How does a binder grip a surface that is partly greasy and partly made of small polar groups? This site on human spectrin beta chain, non-erythrocytic 5 (SPTBN5) combines hydrophobic strand residues with a run of serines, proline-bearing loops and scattered charges. A partner has to cover the nonpolar parts while replacing the hydrogen bonds that the polar parts would otherwise make with water.

The binder here is a 123-residue nanobody. Every structure and binding outcome below is computed, not measured.

Target sequence: TPTMEGSLEFKQHLLPGGRQPSSSSWDSCRGNLQGSSLSLFLDERMAAEKVASIALLDLTGARCERLRGRHGRKHTFSLRLTSGAEILFAAPSEEQAESWWRALGSTAA

Starting nanobody: DVQLVESGGGLVQPGGSLRLSCAASGRIFSSYAVGWFRQAPGKEREFIGAISWRGGSTYYAVSEKGRFTISRDNSKNTLYLQMNSLRPEDTAVYYCAAKSGFTFELPTEYDYWGQGTLVTVSS

The predicted pose of the binder on its target:
């Protein structure tokens, strides 16, 4: 059973190595946090079948921050990986953003 | 699995433009990021740029200085590399490659590769 799962929007803010992408926009996914891993899937069906995630993020050493409505979305938080990559996430509600932030923060520690 | 086929290469004069295509097939293609690489004779494969699985993010090698544009046409399962202001130094075999996960610049991160299309820029 995952620690946390749900619909998210995400945006790659920094690439591995800390470099900015040439362009970046928000995209949708289904997130699934289990153990120290966050899996992103194209949609709910892909997540339920656990078939080929579009991203699998190792949260060991990662840093998670609440952004409170930055970058064109209201309920946002960021995830900075040890690789230097930074992904922004937006949840459907403030309550869900807080839940994600708490779950990701305790896993990353 | 994803299968990739490049096309559109050929001979072009310096200063000219060329658009390369990468036709993709296979199940769940939209779950892959795609990178464009090139390899000149006697050199290592060089990263050009990459685009995310649904086209929401792009990343280009610093050296390209805005001459190349990556795009995708979801209705045709095709990715494009538009190359402008071509120089003789751009002569190379151009490859598209796919991987799961976020875009990255290292060739060793990519699992699927096309066979390449030759671009010759002749002065």
């Amino acid at each position: 059973t995952p620690t946390m799962e749900g619909s998210l929007e995400f945006k790659q803010h920094l690439l591995p190595g800390g470099r900015q992408p040439s362009s970046s926009s928000w995209d949708s996914c289904r997130g699934n946090l289990q153990g120290s891993s966050l899996s992103l899937f194209l949609d709910e069906r892909m997540a339920a079948e656990k078939v080929a995630s579009i991203a699998l993020l190792d949260l060991t050493g990662a840093r998670c921050e609440r952004l409170r409505g930055r970058h064109g979305r209201k309920h946002t938080f960021s995830l900075r990986l040890t690789s230097g990559a930074e992904i922004l996430f937006a949840a459907p509600s403030e309550e869900q953003a807080e839940s994600w932030w708490r779950a990701l923060g305790s896993t990353a520690a | 699995d994803v299968q990739l086929v490049e096309s559109g290469g050929g001979l072009v004069q310096p200063g000219g433009s060329l658009r390369l295509s990468c036709a993709a097939s296979g199940r769940i293609f939209s779950s892959y990021a795609v990178g464009w690489f090139r390899q000149a004779p006697g050199k290592e494969r060089e990263f050009i740029g990459a685009i995310s699985w649904r086209g929401g993010s792009t990343y280009y090698a610093v050296s390209e200085k805005g001459r190349f544009t990556i795009s995708r046409d979801n209705s045709k399962n095709t990715l494009y590399l538009q190359m402008n202001s071509l120089r003789p130094e751009d002569t190379a075999v151009y490859y598209c490659a796919a991987k799961s996960g976020f875009t990255f610049e290292l060739p060793t991160e990519y699992d699927y590769w096309g066979q390449g299309t030759l671009v010759t820029v002749s002065s």

Each mutant is built on the template, meaning the best design so far, and compared with it. Numbering runs sequentially along each chain, without an antibody scheme, and residues are the binder's unless marked as the target's.

## Mutant 1: S31Y+R54H

Ser31 lies in CDR1 and Arg54 in CDR2, two of the three binding loops. The starting design has no reliable placement on the target, so their contacts are unknown. Is predicted binding gained or reduced with S31Y+R54H?

Result: Reduced. The placement is still uncertain, so contacts cannot explain the loss. The template stays.

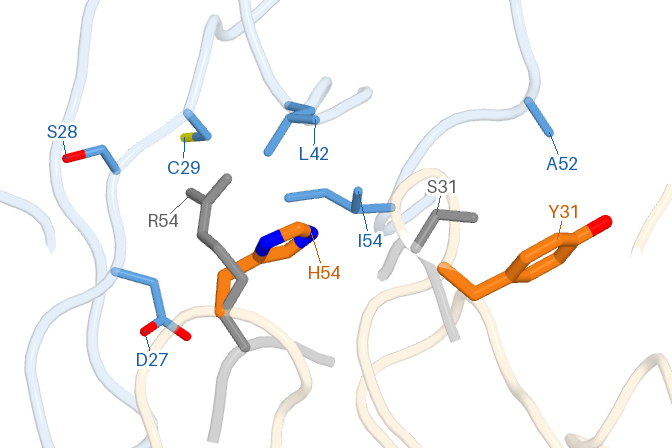
R54H and S31Y near target Asp27, Leu42 and Ile54, with old side chains gray, new ones orange and target residues blue. Here and below, any dashes link polar atoms that lie close in one sampled model; the description keeps to bonds found in a majority of the models.

## Mutant 2: I28M+F102Y

Ile28 in CDR1 and Phe102 in CDR3 also lack known partners. In what direction, if any, would I28M+F102Y move predicted binding?

Result: It stays about level. A more flexible side chain and an added ring hydroxyl leave the pose unresolved, and neither is kept.

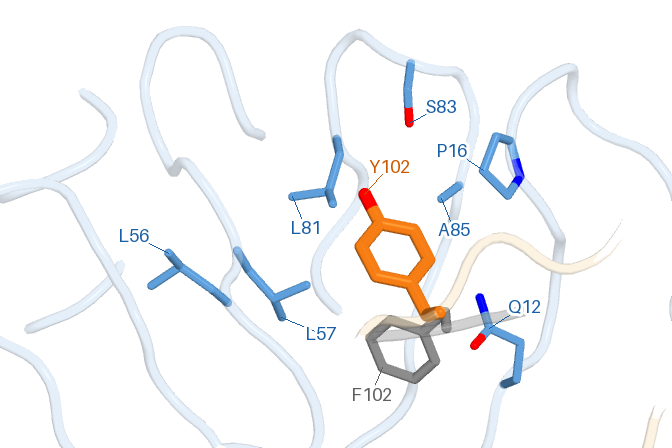
F102Y with target Gln12, Pro16 and Leu57.

## Mutant 3: I28T+S52A

This pair adds a hydroxyl in CDR1 and removes one in CDR2, again with no known contacts. Does I28T+S52A reduce predicted affinity?

Result: No, it leaves it about as is. No dependable pose emerges, and the template is unchanged.

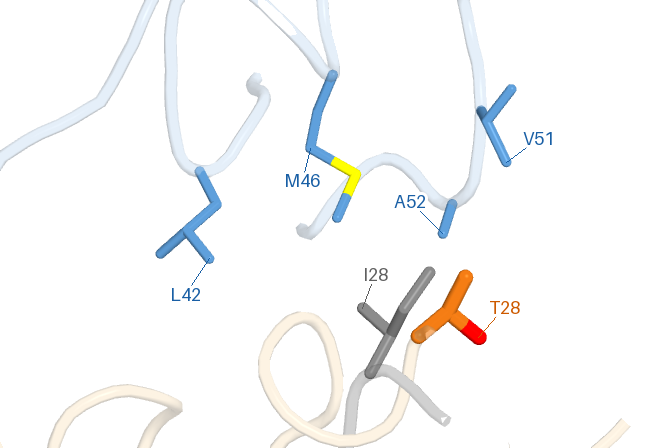
I28T with target Leu42, Met46, Val51 and Ala52.

## Mutant 4: I28T+T103P

The same Ile28 mutation now accompanies a proline in place of CDR3's Thr103, whose contacts are equally uncertain. How is I28T+T103P predicted to fare against the template?

Result: It fares better and becomes the template. A pose now emerges, with Thr28 grazing target Met46 and Pro103 grazing target Gln12 and Leu15. Proline may help by restricting the loop's shape, but it is not tested alone.

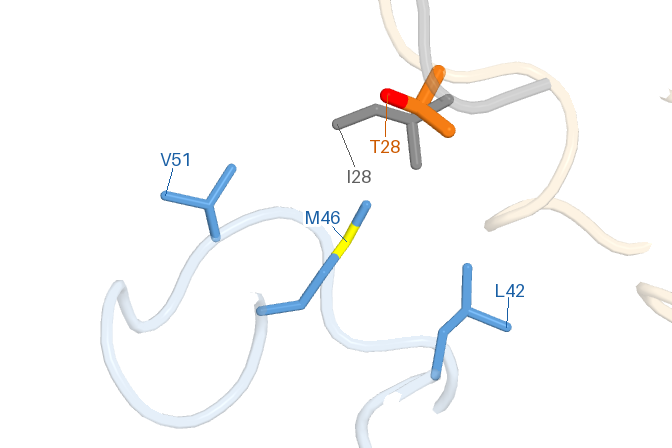
I28T with target Leu42, Met46 and Val51.

## Mutant 5: V34M+P103V+F104W

Val34 in CDR1 makes no lasting contact. In CDR3, Pro103 grazes target Gln12 and Leu15, and Phe104 rests on target Pro16. Is predicted binding gained or reduced with V34M+P103V+F104W?

Result: Gained, and all three carry forward. Trp104 covers target Leu15, Pro16 and Arg19, while Met34 and Val103 behave like their predecessors. The larger ring plausibly buries more of this target loop, though its share of the gain is unknown.

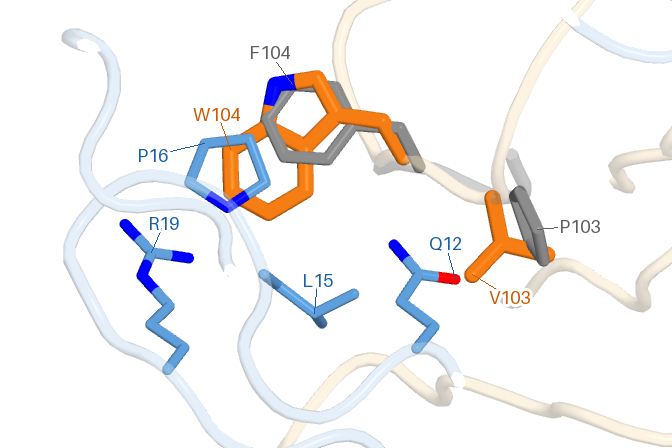
F104W and P103V with target Gln12, Leu15, Pro16 and Arg19.

## Mutant 6: A33G+A50G+V103T

Ala33 in CDR1 and Ala50 in CDR2 have no regular target partners, and Val103 only brushes target Gln12 and Leu15. Which way, if any, would A33G+A50G+V103T move modelled binding?

Result: Upward, giving a new template. Thr103 settles against target Pro16. The glycines make no lasting contact, but CDR2 rearranges: Ser57 trades its hydrogen bond to target Ser24 for one to the target's Ser25 backbone, and the Thr58 backbone bonds to target Ser23. Gly56 and Tyr59 lose hydrogen bonds. Removing methyl groups may let the loops reseat.

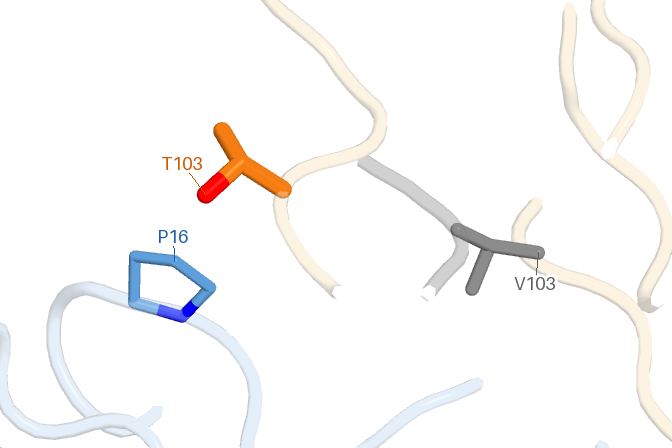
V103T beside target Pro16, with the old binder laid onto the new pose.

## Mutant 7: S30R

Ser30 in CDR1 just reaches target Leu42. Does S30R reduce predicted affinity?

Result: No, it is about the same, and the template stays. Arg30 lies against target Leu42 and Met46 but brings its positive charge near target Arg45. Repulsion may cancel the benefit of the extra packing.

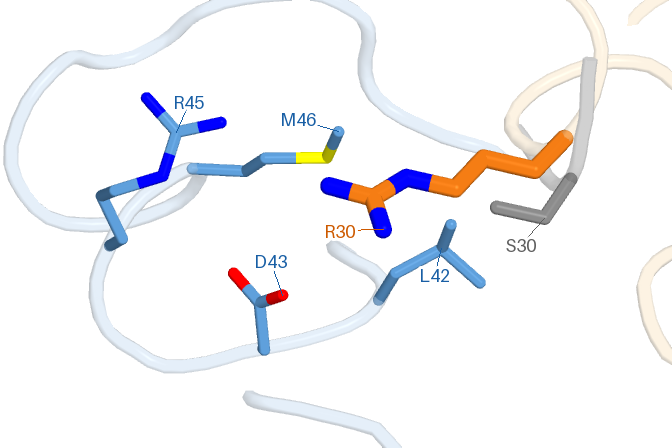
S30R with target Leu42, Asp43, Arg45 and Met46.

## Mutant 8: G33A+S100V

Gly33 has no stable contact, while Ser100 in CDR3 sits against target Ile54. How is G33A+S100V expected to fare?

Result: It fares worse and is dropped. Val100 still meets target Ile54, and Ala33 gains no partner. However, the Phe102 backbone and Trp104 lose hydrogen bonds to target Gln12, and Thr103 leaves target Pro16. A disturbed CDR3 is a likely cause, with either mutation potentially contributing.

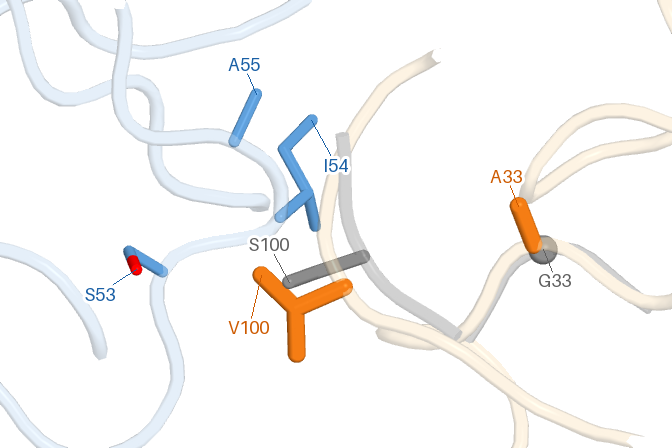
S100V and G33A with target Ser53, Ile54 and Ala55.

## Mutant 9: T28I+S57T

Thr28 brushes target Met46. Ser57 rests on target Ser24 and hydrogen-bonds to the target's Ser25 backbone. Is computed binding gained or reduced with T28I+S57T?

Result: Sharply reduced, so the template stays. Ile28 packs against target Met46 and Ala52, and Thr57 both touches and hydrogen-bonds to target Ser24. New bonds form elsewhere in CDR2, but Arg54 loses its bond to the target's Leu42 backbone, Thr58 its backbone bond to target Ser23, and Tyr60 its packing against target Ser22. The local gains may come at the expense of the wider fit.

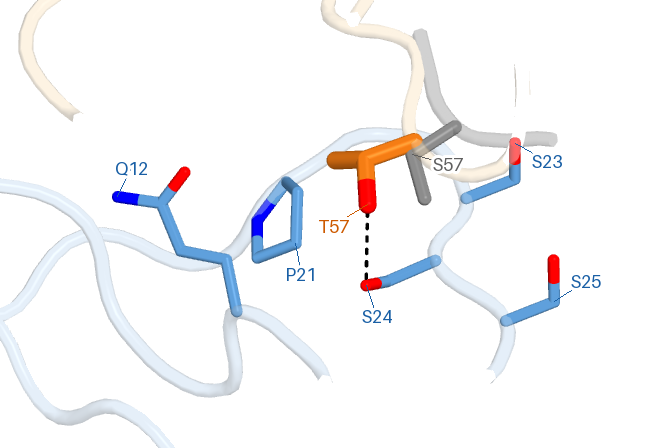
S57T with target Pro21, Ser23, Ser24 and Ser25.

## Mutant 10: S30R+S57T+S100T

Ser30 grazes target Leu42, Ser57 engages target Ser24 and Ser25, and Ser100 meets target Ile54. In what direction, if any, would S30R+S57T+S100T move predicted binding?

Result: Upward, and all three are kept. Arg30 leans on target Leu42, Thr57 spans target Pro21 and Ser24, and Thr100 stays on target Ile54. Tyr59 gains a hydrogen bond to target Gln12. Threonine adds a methyl while keeping the hydroxyl that valine lacks, which may suit position 100. S57T also appeared in the previous mutant's large loss, so its companions evidently matter.

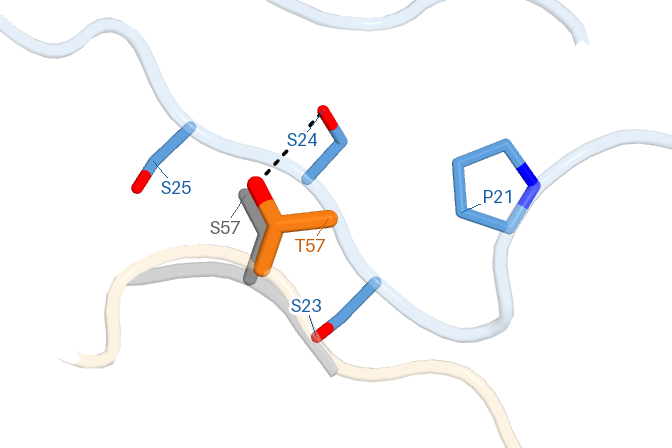
S57T beside target Pro21 and Ser23 through Ser25.

## Mutant 11: T103N

Thr103 rests against target Pro16. Does T103N reduce modelled affinity?

Result: Yes, severely, and it is discarded. The binder no longer has a reliable pose. Asparagine's polar amide reaches farther than threonine's branches and may fit poorly against a nonpolar proline ring.

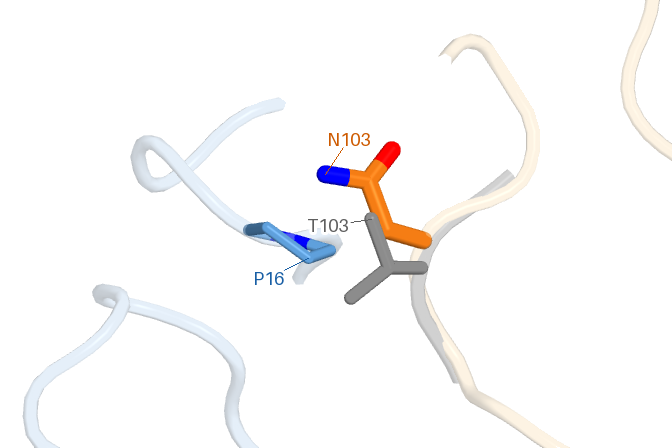
T103N beside target Pro16.

## Mutant 12: T28L+E64V

Thr28 now skims target Ala52, and framework residue Glu64 has no lasting contact. How is T28L+E64V predicted to fare?

Result: About equally, so the template stays. Leu28 packs against target Ala52 and Trp104 against target Leu15, while Val64 finds no partner. Contacts lost by Thr57 and Thr58 may offset those gains.

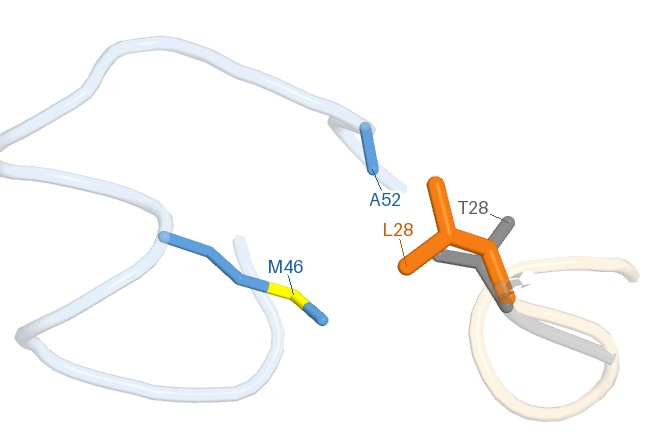
T28L with target Met46 and Ala52.

## Mutant 13: W53F

Trp53 in CDR2 lies on target Phe10 and Ile54. Is predicted binding gained or reduced with W53F?

Result: Neither; it is essentially unchanged, and Trp53 stays. Phe53 keeps both partners and adds target Asp27 and Leu42, while Arg30 and Arg54 lose their contacts with that leucine. Either aromatic ring seems able to cover this hydrophobic patch.

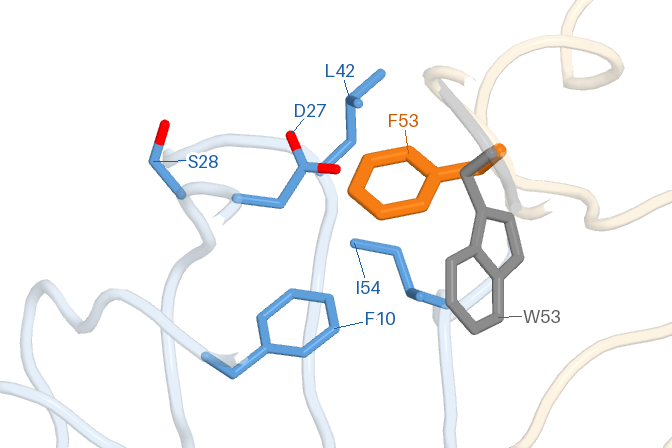
W53F with target Phe10, Asp27, Leu42 and Ile54.

## Mutant 14: T103S

Serine removes a methyl group from Thr103, which sits on target Pro16. Which way, if any, would T103S move computed binding?

Result: It stays about level, and the template holds. Ser103 only skims target Pro16, and Tyr59 switches its hydrogen bond from target Gln12 to Arg19. Close packing at 103 appears dispensable.

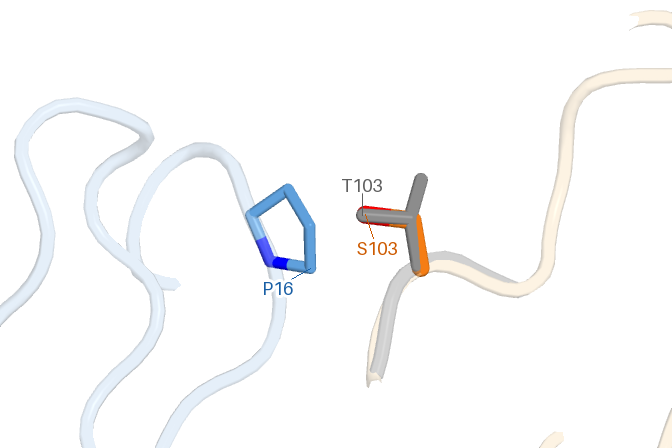
T103S beside target Pro16.

## Mutant 15: T28L+G33A+E64V

Thr28 lightly contacts target Ala52, while Gly33 and Glu64 have no regular partners. Does T28L+G33A+E64V reduce predicted affinity?

Result: No, it raises it, and this becomes the template. Leu28 now meets both target Met46 and Ala52, although Thr57, Thr58 and Tyr59 give up some contacts. Only G33A separates this from mutant 12, so alanine makes the difference in this background. Like Val64, it has no lasting target contact, and it may act by shaping CDR1.

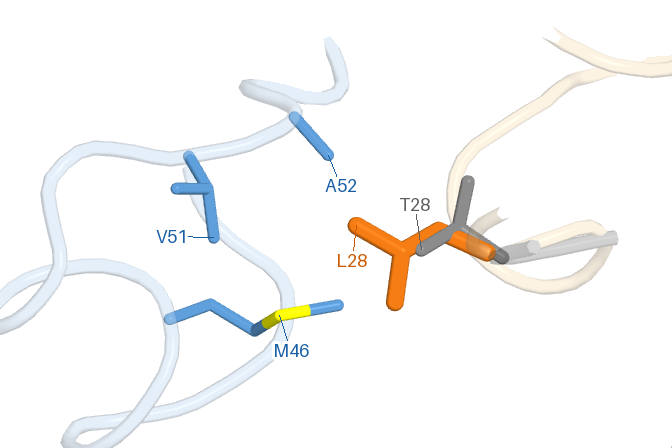
T28L with target Met46, Val51 and Ala52.

## Mutant 16: G56S

Gly56 in CDR2 hydrogen-bonds through its backbone to target Ser25. How is G56S expected to fare?

Result: About equally, and glycine stays. Ser56 keeps those bonds and adds packing and a hydrogen bond with target Asp27, but Thr58 loses a bond to target Ser23. That trade, or the cost of displacing water, may leave no net gain.

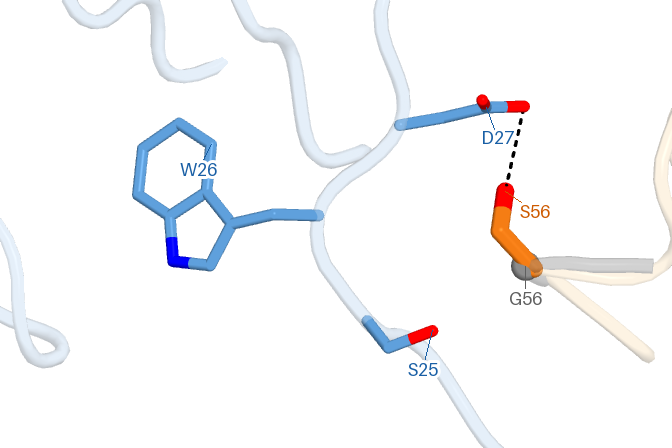
G56S with target Ser25, Trp26 and Asp27.

## Mutant 17: R27F+M34V+T103S

Arg27 and Met34 in CDR1 make no consistent contact, and Thr103 rests on target Pro16. Is predicted binding gained or reduced with R27F+M34V+T103S?

Result: Slightly gained, and all three are kept. Phe27 and Val34 find no steady partner, and Ser103 only brushes target Pro16. The contacts do not explain this small improvement.

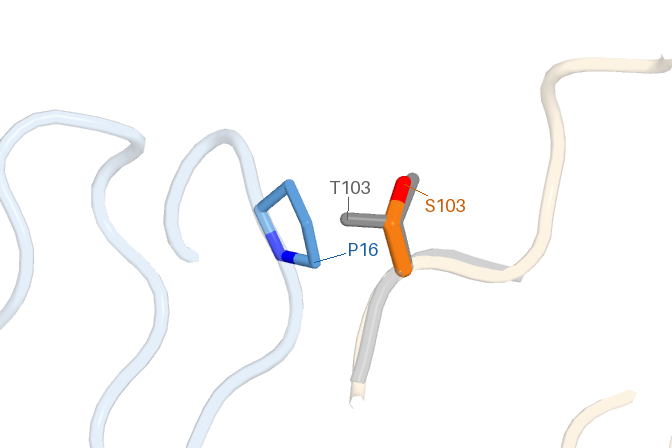
T103S with target Pro16.

## What this target wants

Mutant 17 is the best design overall, with a confidently modelled interface and far better predicted binding than the start. Its net changes are R27F+I28L+S30R+A50G+S57T+E64V+S100T+T103S+F104W.

Final sequence: DVQLVESGGGLVQPGGSLRLSCAASGFLFRSYAVGWFRQAPGKEREFIGGISWRGGTTYYAVSVKGRFTISRDNSKNTLYLQMNSLRPEDTAVYYCAAKTGFSWELPTEYDYWGQGTLVTVSS

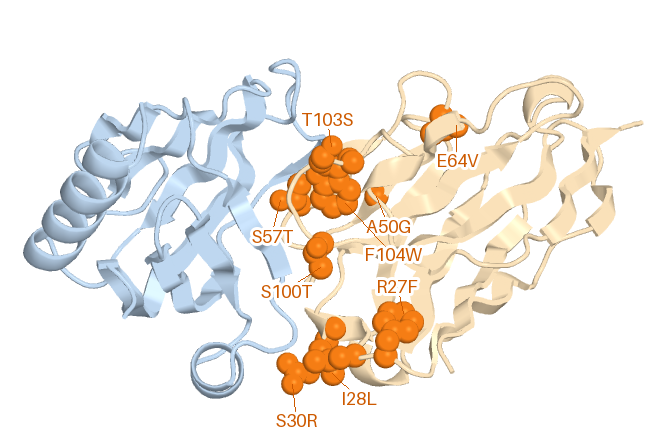
The final complex, with the target pale blue, the binder pale orange and side chains that differ from the start as orange spheres.

The predictions favor aromatic rings over the target's hydrophobic patches. Phe102 nestles among target Phe10, Gln12, Leu40, Ala55, Leu57 and Ile87. Tryptophan or phenylalanine at 53 covers target Phe10 and Ile54, and Trp104 meets target Leu15 while hydrogen-bonding to Gln12. Around them, Leu28 packs against target Met46, Arg30 against target Leu42 and Thr100 against target Ile54, whose backbone pairs with Gly101.

For the polar surface, the favored design relies on backbone bonds and small hydroxyl side chains: Gly56, Thr57, Thr58 and Tyr60 hydrogen-bond along target Ser22 to Ser25. Opposite charges complete the fit, with salt bridges from Arg54 to target Asp27 and from Glu105 to target Arg19. Many of these roles rest on the modelled structure alone.

The predictions also favor threonine or serine at 103, and alanine at 33 alongside Leu28 and Val64. They disfavor asparagine at 103 and the combinations S31Y+R54H, G33A+S100V and T28I+S57T in the templates tested. Extra contact at one residue often brings no predicted gain, so each mutation is best judged by what happens across the whole interface.